# A nanobody against a Bradyrhizobium gene transfer agent family protein

The surface covered by this nanobody is largely helical. It belongs to a gene transfer agent family protein from Bradyrhizobium, and combines small alanines, larger hydrophobic side chains and a few acidic groups, bordered by loops. Every structure and every effect on binding described here comes from computer prediction, not from measurement.

Target sequence: MSEVDPCARTITWGEQTYGLNLNYPWVRRVLSYRGINGKPPASLLLGFETGAYSIDDIERILELGLIGSGMSERDADKLLDQHVRGAPVAANAAVAADVLMALYVGKPDDARA

Starting nanobody sequence: QVQLVESGGGLVQAGGSLRLSCVVSGSFSGTIFMGWYRQAPGKQRELVAAIFSKGYRAYVDSVKGRFTISKDNAKKTVYLQMNSLKPEDTADYFCNLFRLSDGFSSVWGQGTQVTVSS

Predicted starting complex, target first:
């Protein structure tokens, strides 16, 4: 059994499930210096409450999540082309919000309480 | 503070239906979204369905067309209607509430087991 980063999440497209993780050191550095399309991650999280996020924001979150889970940039880009670009937004937006949330609050502590 | 209690799980034959309920005690204010997640043995907890504060609903591909998320604000309850259940839907199902109140926070329930036999 491998230990899983508390920030790890998944996305399923079709019958395939992929890992997402924004807590990888290189990804955290990108988020710190550049944000997500120039937005601080916290600001974008608040945007999900009001609907204030763009399609580009969703793409970038999922891209960074895939890379942070160990995928190459090239393979991540292919998956985005296949499943995100040109697809309805809502399902991808929900997962993007989930993985971004994970960066701030992690996984539940007291599941066994 | 805020607590979530799931119910409605159980043992069901493939093709059957279950309705999960998640009752929220405490304040709803600042809710960004609520979601249903599931965790099969040896696997990571994964999002199944979500409902955003503005009412948008979203589902992962594996359950689209079979599962429906909804909420009743008066009862402070979020539901997951699960139809056409398959053995691969077998998991512990958890409700999550993600909010901004005094900082970002996430609240999880204890889970409810769904077992789908073939």
């Amino acid at each position: 059994m491998s230990e899983v980063d508390p920030c790890a999440r998944t996305i399923t497209w079709g019958e395939q499930t992929y890992g997402l993780n924004l807590n990888y050191p290189w990804v955290r550095r990108v988020l710190s210096y550049r944000g997500i399309n120039g937005k601080p991650p916290a600001s974008l999280l608040l945007g999900f409450e009001t609907g204030a996020y763009s399609i580009d924001d969703i793409e970038r979150i999922l891209e960074l999540g895939l890379i942070g889970s160990g995928m190459s940039e090239r393979d991540a880009d292919k998956l985005l082309d296949q499943h995100v670009r040109g697809a309805p937004v809502a399902a991808n937006a929900a997962v993007a919000a989930d993985v971004l949330m994970a960066l701030y609050v992690g996984k539940p502590d007291d599941a066994r309480a | 503070q805020v607590q979530l209690v799931e119910s409605g799980g159980g043992l069901v034959q493939a093709g059957g239906s279950l309705r999960l309920s998640c009752v929220v005690s405490g304040s709803f204010s600042g809710t960004i979204f609520m979601g249903w997640y599931r965790q099969a043995p040896g696997k990571q907890r994964e999002l199944v369905a979500a409902i955003f504060s503005k009412g948008y609903r979203a589902y992962v591909d594996s359950v689209k067309g079979r599962f429906t998320i909804s909420k009743d604000n008066a009862k402070k309850t979020v539901y997951l209607q699960m139809n056409s259940l398959k053995p691969e839907d077998t998991a512990d199902y958890f409700c999550n509430l993600f909010r901004l109140s005094d900082g970002f926070s996430s609240v999880w329930g204890q889970g409810t087991q769904v077992t789908v036999s073939s």

Residues are numbered sequentially along each chain, without an antibody numbering scheme. Each candidate is made from, and compared with, the parent sequence, meaning the best design up to that point. All substitutions are in the nanobody, whose variable loops are CDR1, CDR2 and CDR3.

## CDR2 and the surface around target E49 and A94

The first candidate carries A50I in CDR2. The starting design has no reliable placement on the target, so A50 has no contacts that can be assigned. Predicted binding is improved, and this candidate becomes the parent sequence. The complex now has a defined arrangement, with I50 resting against target A94. An alanine on a helix leaves room above it, and the larger isoleucine probably fills space that a methyl group cannot.

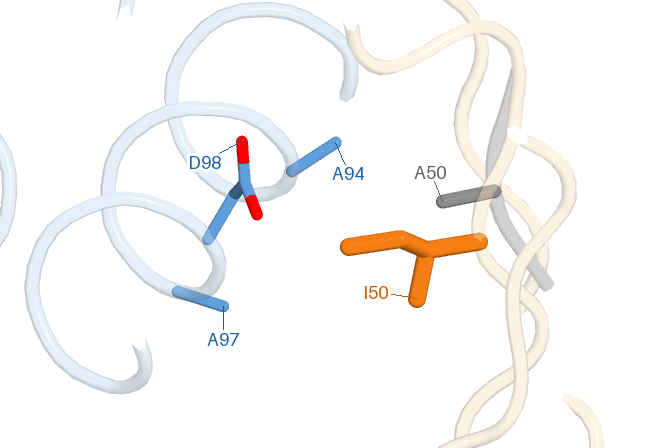
A50I near target A94, A97 and D98, with the old side chain in gray, the new one in orange and target residues in blue. Each close-up shows one of several predicted models, with close polar atoms joined by dashes; the description keeps to bonds found in a majority of the models.

Next comes S53T/F104E. In CDR2, S53 hydrogen bonds to the backbone of target E49, while in CDR3, F104 lies against target A42, L45, L46 and Y104. Predicted binding is sharply reduced, and the parent sequence stays. The candidate cannot be placed with confidence. Exchanging an aromatic ring for a carboxylate in such nonpolar surroundings is the likelier cause, although the threonine may contribute.

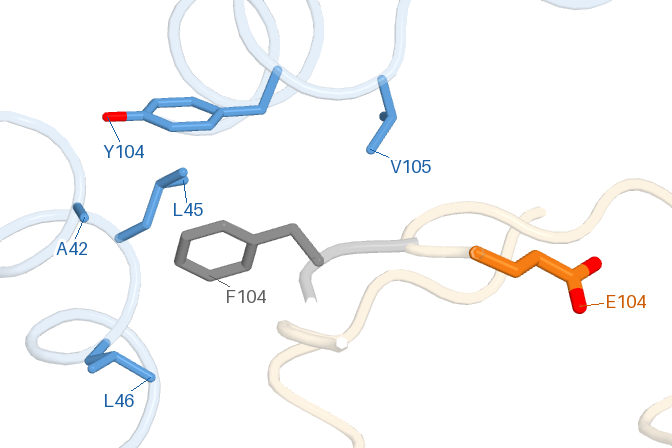
F104E, overlaid on the parent's pose, with target A42, L45, L46, Y104 and V105.

F52I changes a CDR2 ring that contacts target F48 and A97. Here predicted binding is greatly reduced, and the substitution is dropped. No dependable complex emerges. Isoleucine is still hydrophobic, but it branches right beside the backbone, and that shape may fit poorly here.

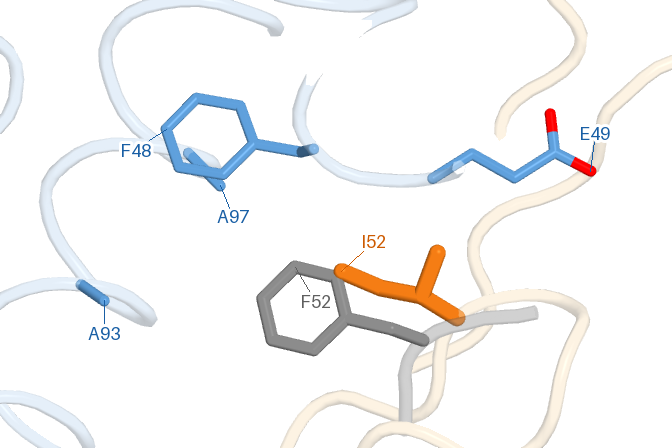
F52I with target F48, E49, A93 and A97.

F52Y adds a hydroxyl to the same ring, the one beside target F48 and A97. Predicted binding is again much reduced, so F52 remains. This candidate also lacks a trustworthy pose. The hydroxyl lengthens the side chain and needs a hydrogen bond partner, which this nonpolar spot may not offer.

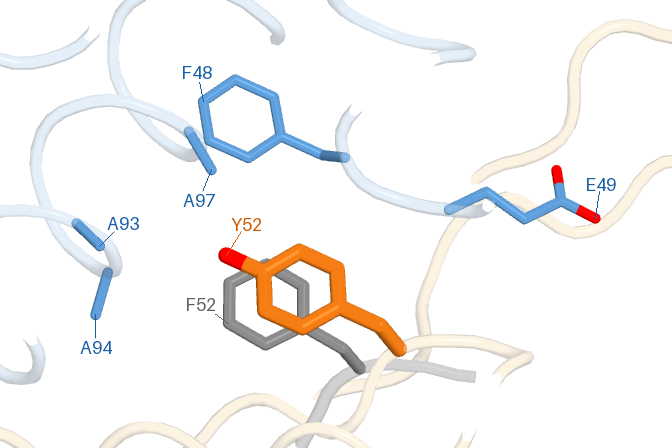
F52Y with target F48, E49, A93, A94 and A97.

Farther along CDR2, K54R replaces a lysine that only grazes target E49 and T50. Predicted binding is essentially unchanged, and the parent sequence is kept. Arginine makes fuller contact with both residues, but in the nanobody framework, Q44 loses its contact with target A8 and R45 its backbone hydrogen bond to target K107. The gains and losses may simply cancel.

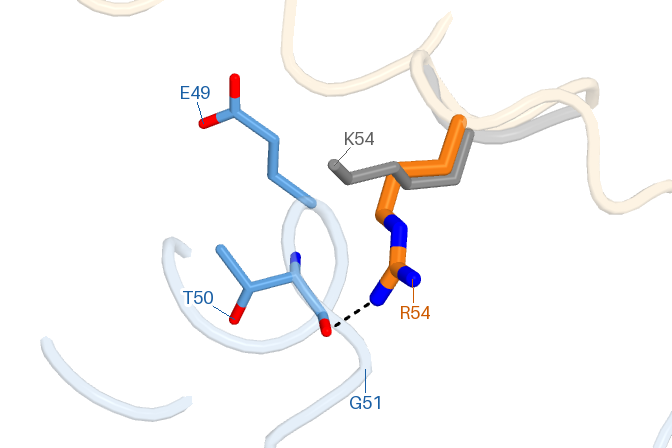
K54R with target E49, T50 and G51.

## The margins near target V105 and A90

S105M alters a CDR3 serine that just brushes target V105. With methionine, predicted binding is about the same, and the substitution is not retained. M105 makes equally little contact, although neighboring S106 now meets V105. Position 105 seems too peripheral for extra hydrophobic bulk to matter.

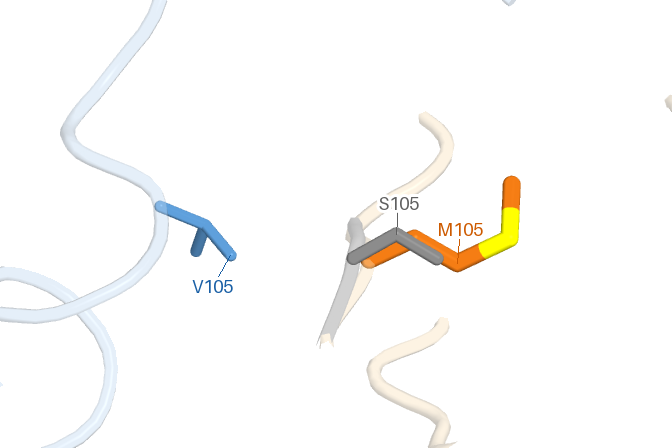
S105M beside target V105.

A58L/S105E pairs another change of that serine with one in CDR2, where A58 touches target A90 and A94. Predicted binding is improved, and both substitutions enter the parent sequence. L58 reaches target A93 as well as A90 and A94, whereas E105 remains at the fringe of V105.

The interface also shifts. In CDR1, I32 trades target E49 for L46 and F33 leaves target A97, while F52 picks up target E49 and Q44 leaves target A8. Better coverage of the alanine patch by leucine is a plausible explanation for the gain, but the two substitutions are not tested separately.

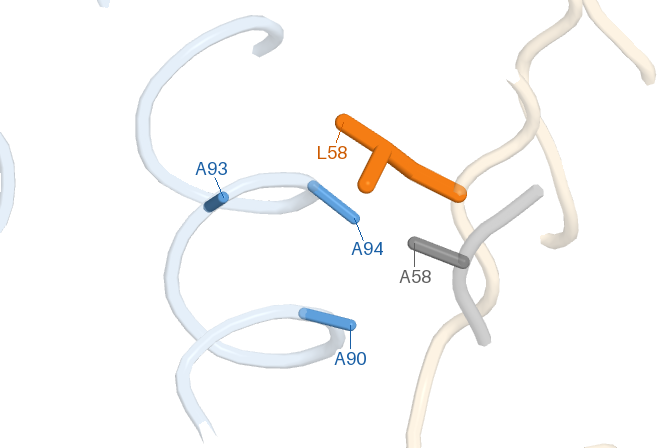
A58L with target A90, A93 and A94.

## The CDR2 turn and its neighbors

F52N puts a small polar amide in place of the ring, which now contacts target F48 and E49. Predicted binding is reduced, and the candidate is set aside. N52 hydrogen bonds to the backbone of both residues and still lies against E49. Nanobody F33 gains contact with target F48, while R45 stops resting against target K107. The new hydrogen bonds apparently do not repay the loss of hydrophobic contact, perhaps because the same groups could otherwise bond with water.

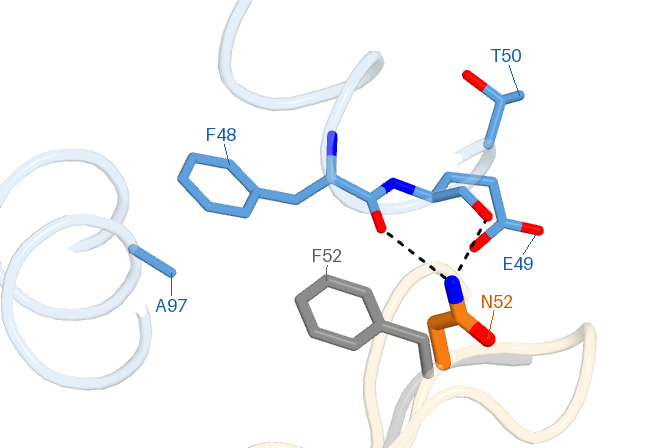
F52N with target F48, E49, T50 and A97.

S53G/S106A removes two hydroxyls. S53 hydrogen bonds to target E49, and S106 in CDR3 sits against target V105. The result is improved predicted binding, and the pair is carried forward. G53 bonds to E49 through its backbone, and A106 keeps the contact with V105. Glycine may let the turn adopt a more comfortable conformation, and alanine is a more hydrophobic neighbor for valine. Either or both could be responsible.

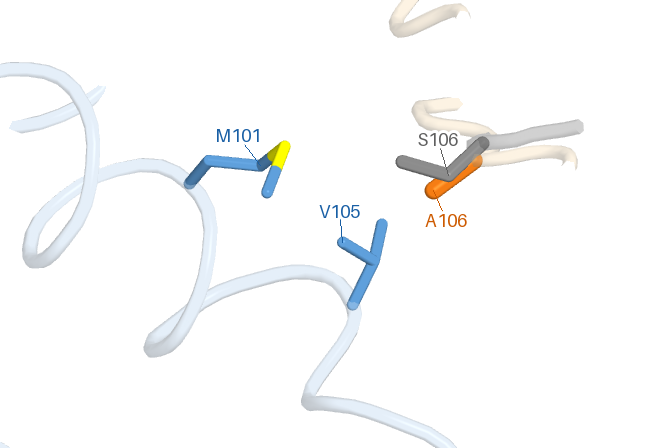
S106A with target M101 and V105.

In I50V/G53L, the substitutions affect an isoleucine that now lightly touches target A94 and A97, and the glycine whose backbone bonds to target E49. Predicted binding is severely reduced, so neither is adopted. The model no longer settles on a pose. Leucine may crowd the turn or restrict its backbone, and the shorter valine may leave a gap over the alanines, but their effects cannot be separated.

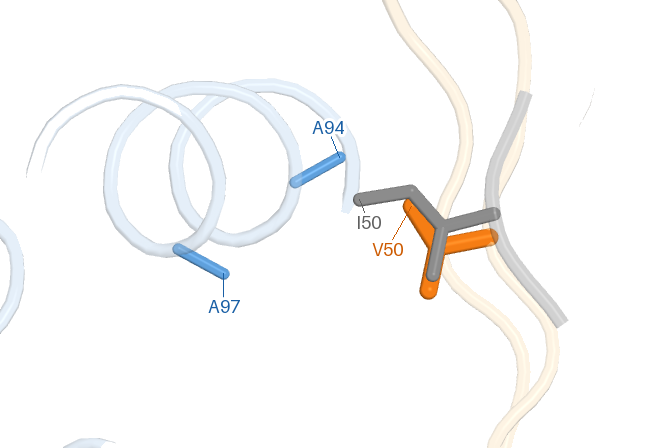
I50V with target A94 and A97.

## Target M101 and the alanine patch

N96H changes an asparagine at the base of CDR3 that contacts target M101. Predicted binding is reduced, and N96 stays. Histidine touches the same methionine, so the contacts do not explain the difference.

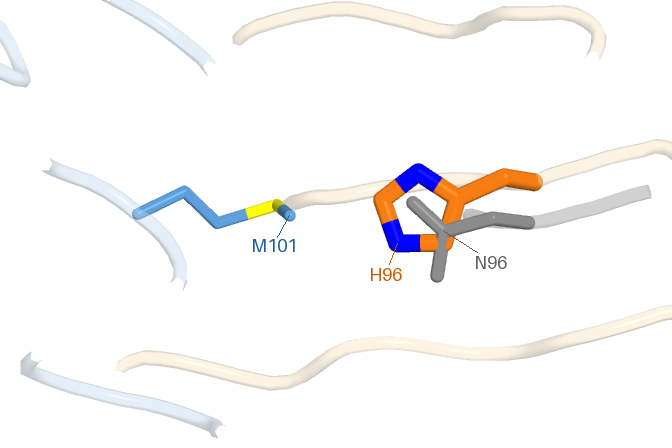
N96H beside target M101.

F33S/L58E involves the CDR1 phenylalanine lying against target M101 and the leucine covering target A90, A93 and A94. This pair leaves predicted binding far weaker and is discarded. No convincing arrangement of the complex remains. Serine removes most of a hydrophobic side chain, and glutamate brings a charge to alanines whose side chains cannot compensate it. Either change might be enough to disrupt the interface.

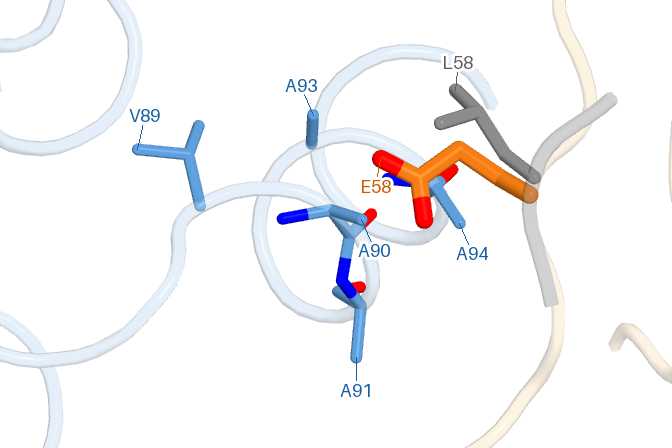
L58E, overlaid on the parent's pose, with target V89, A90, A91, A93 and A94.

I50A/L58A restores two starting residues, taking away the light contact of I50 with target A94 and A97 and the contact of L58 with target A90, A93 and A94. Predicted binding is heavily reduced, and the parent sequence stands. Like the starting design, the candidate has no reliable placement, even though it keeps G53, E105 and A106. Together with the result for A50I, this suggests that the target's small side chains need larger nonpolar partners, although it does not isolate position 58.

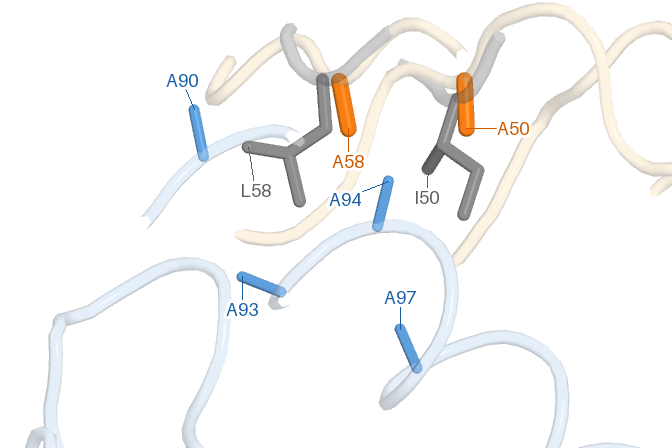
L58A and I50A, overlaid on the parent's pose, with target A90, A93, A94 and A97.

L58M/Y59F changes the same leucine and the adjacent tyrosine, which skims target A90, A91 and A94. For this candidate predicted binding is reduced, and both substitutions are left behind. M58 keeps target A93 and A94 and reaches target Y53, but neither new residue touches A90. Uncovering that end of the patch may be the cost, as may the greater flexibility of methionine or the missing tyrosine hydroxyl.

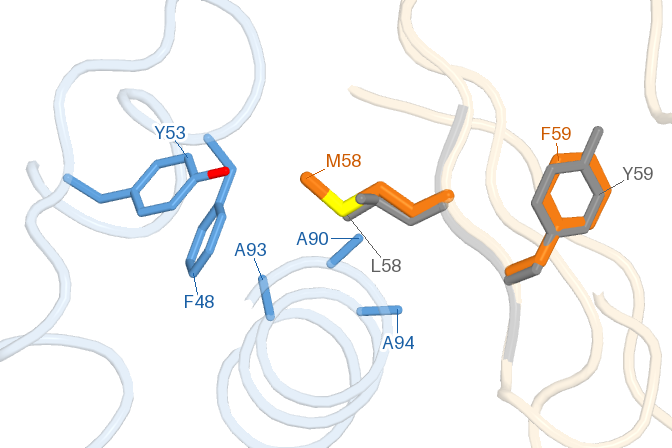
L58M and Y59F with target F48, Y53, A90, A93 and A94.

F98M replaces a CDR3 ring that sits among target L45, M101 and V105. Predicted binding is reduced by a wide margin, so F98 is retained. Methionine contacts the same residues, while nanobody N96 loses touch with target M101. Having the same neighbors does not guarantee the same fit, and a broad, rigid ring probably fills this site better than a thin, flexible chain.

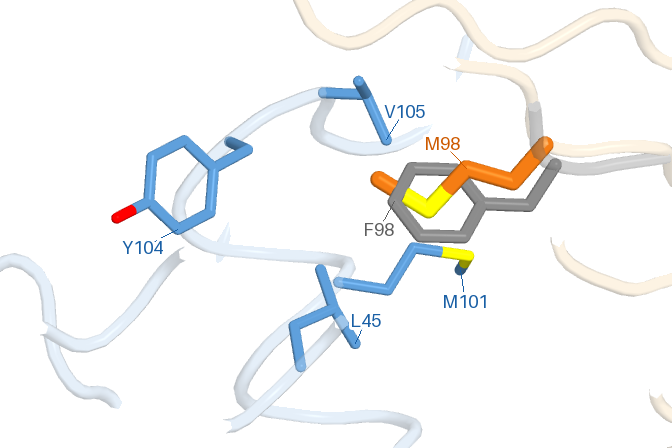
F98M with target L45, M101, Y104 and V105.

## The helix bearing target L46 and F48

F52L returns to the phenylalanine that contacts target F48 and E49. Predicted binding is improved, and L52 joins the parent sequence. Leucine keeps the contact with F48 but not with E49. Around it, nanobody I32 gains target F48 and E49, F33 regains target A97, and N96 loses target M101.

The smaller side chain may let CDR1 settle closer. Leucine is nonpolar, unlike asparagine, lacks the length and hydroxyl of tyrosine, and branches one carbon farther out than isoleucine. That combination could explain the results at position 52, though the other residues were tried in earlier parent sequences.

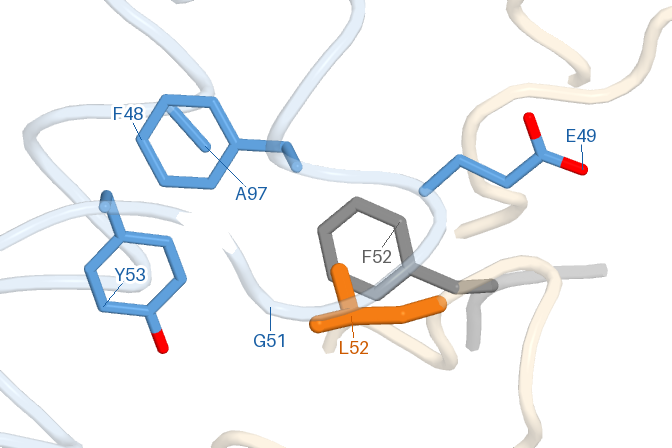
F52L with target F48, E49, G51, Y53 and A97.

L100E changes a CDR3 leucine that rests against target L46. Predicted binding is drastically reduced, and L100 is kept. The complex can no longer be modelled with confidence. Glutamate probably both removes a useful leucine pairing and places a charge against a hydrophobic surface.

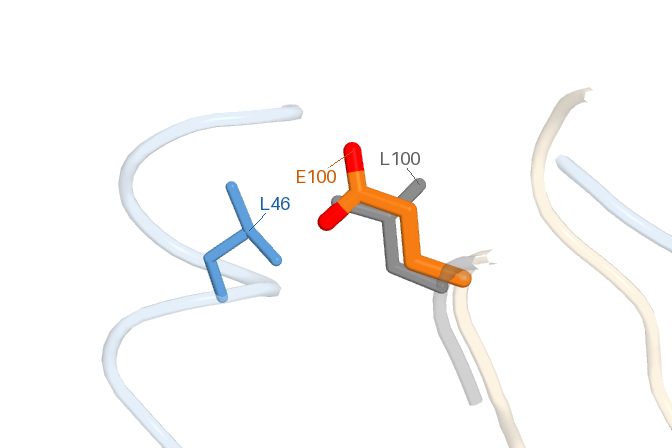
L100E, overlaid on the parent's pose, beside target L46.

## The interface as a whole

The best design carries A50I/F52L/S53G/A58L/S105E/S106A. Its predicted binding is greatly improved over the start, and its interface is modelled with confidence.

Final nanobody sequence: QVQLVESGGGLVQAGGSLRLSCVVSGSFSGTIFMGWYRQAPGKQRELVAIILGKGYRLYVDSVKGRFTISKDNAKKTVYLQMNSLKPEDTADYFCNLFRLSDGFEAVWGQGTQVTVSS

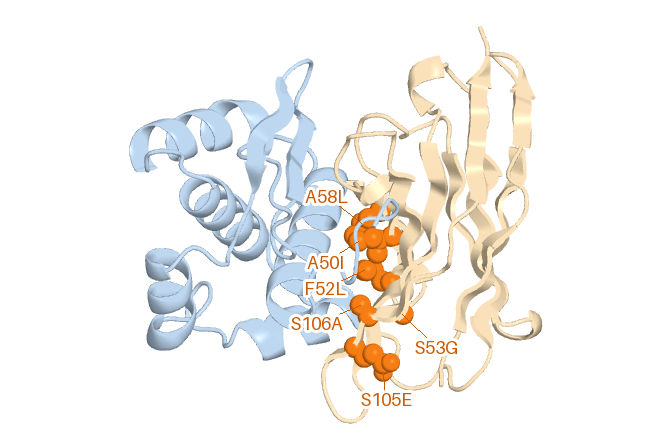
The final complex, with the target in pale blue, the nanobody in pale orange and the side chains that differ from the start as orange spheres.

The predictions favor hydrophobic side chains matched in shape to each part of this target. Over target A90, A93 and A94, they favor medium-sized aliphatic residues, I50 and L58. Beside target F48, leucine is the best residue tried at position 52. The surface formed by target A42, L45, L46, M101, Y104 and V105 is covered by nanobody F33, F98, L100 and F104. Single substitutions support the ring at 98 and the leucine at 100, while the evidence for F33 and F104 comes only from paired changes.

Polar contacts border this core. The backbones of nanobody G53 and K54 hydrogen bond to the backbone of target E49, and the predictions are consistent with keeping position 53 small. In the framework, Y37 bonds to target D98, Q39 to target A111 and R45 to target K107, despite the like charges of that last pair. These framework positions are untested. Position 54 accepts lysine or arginine, and peripheral position 105 appears tolerant.

The predictions disfavor histidine at 96, methionine at 98, and isoleucine, tyrosine or asparagine at 52. More broadly, they argue against shrinking the side chains over the alanine patch, and against placing glutamate where a leucine or phenylalanine meets the target's nonpolar surface.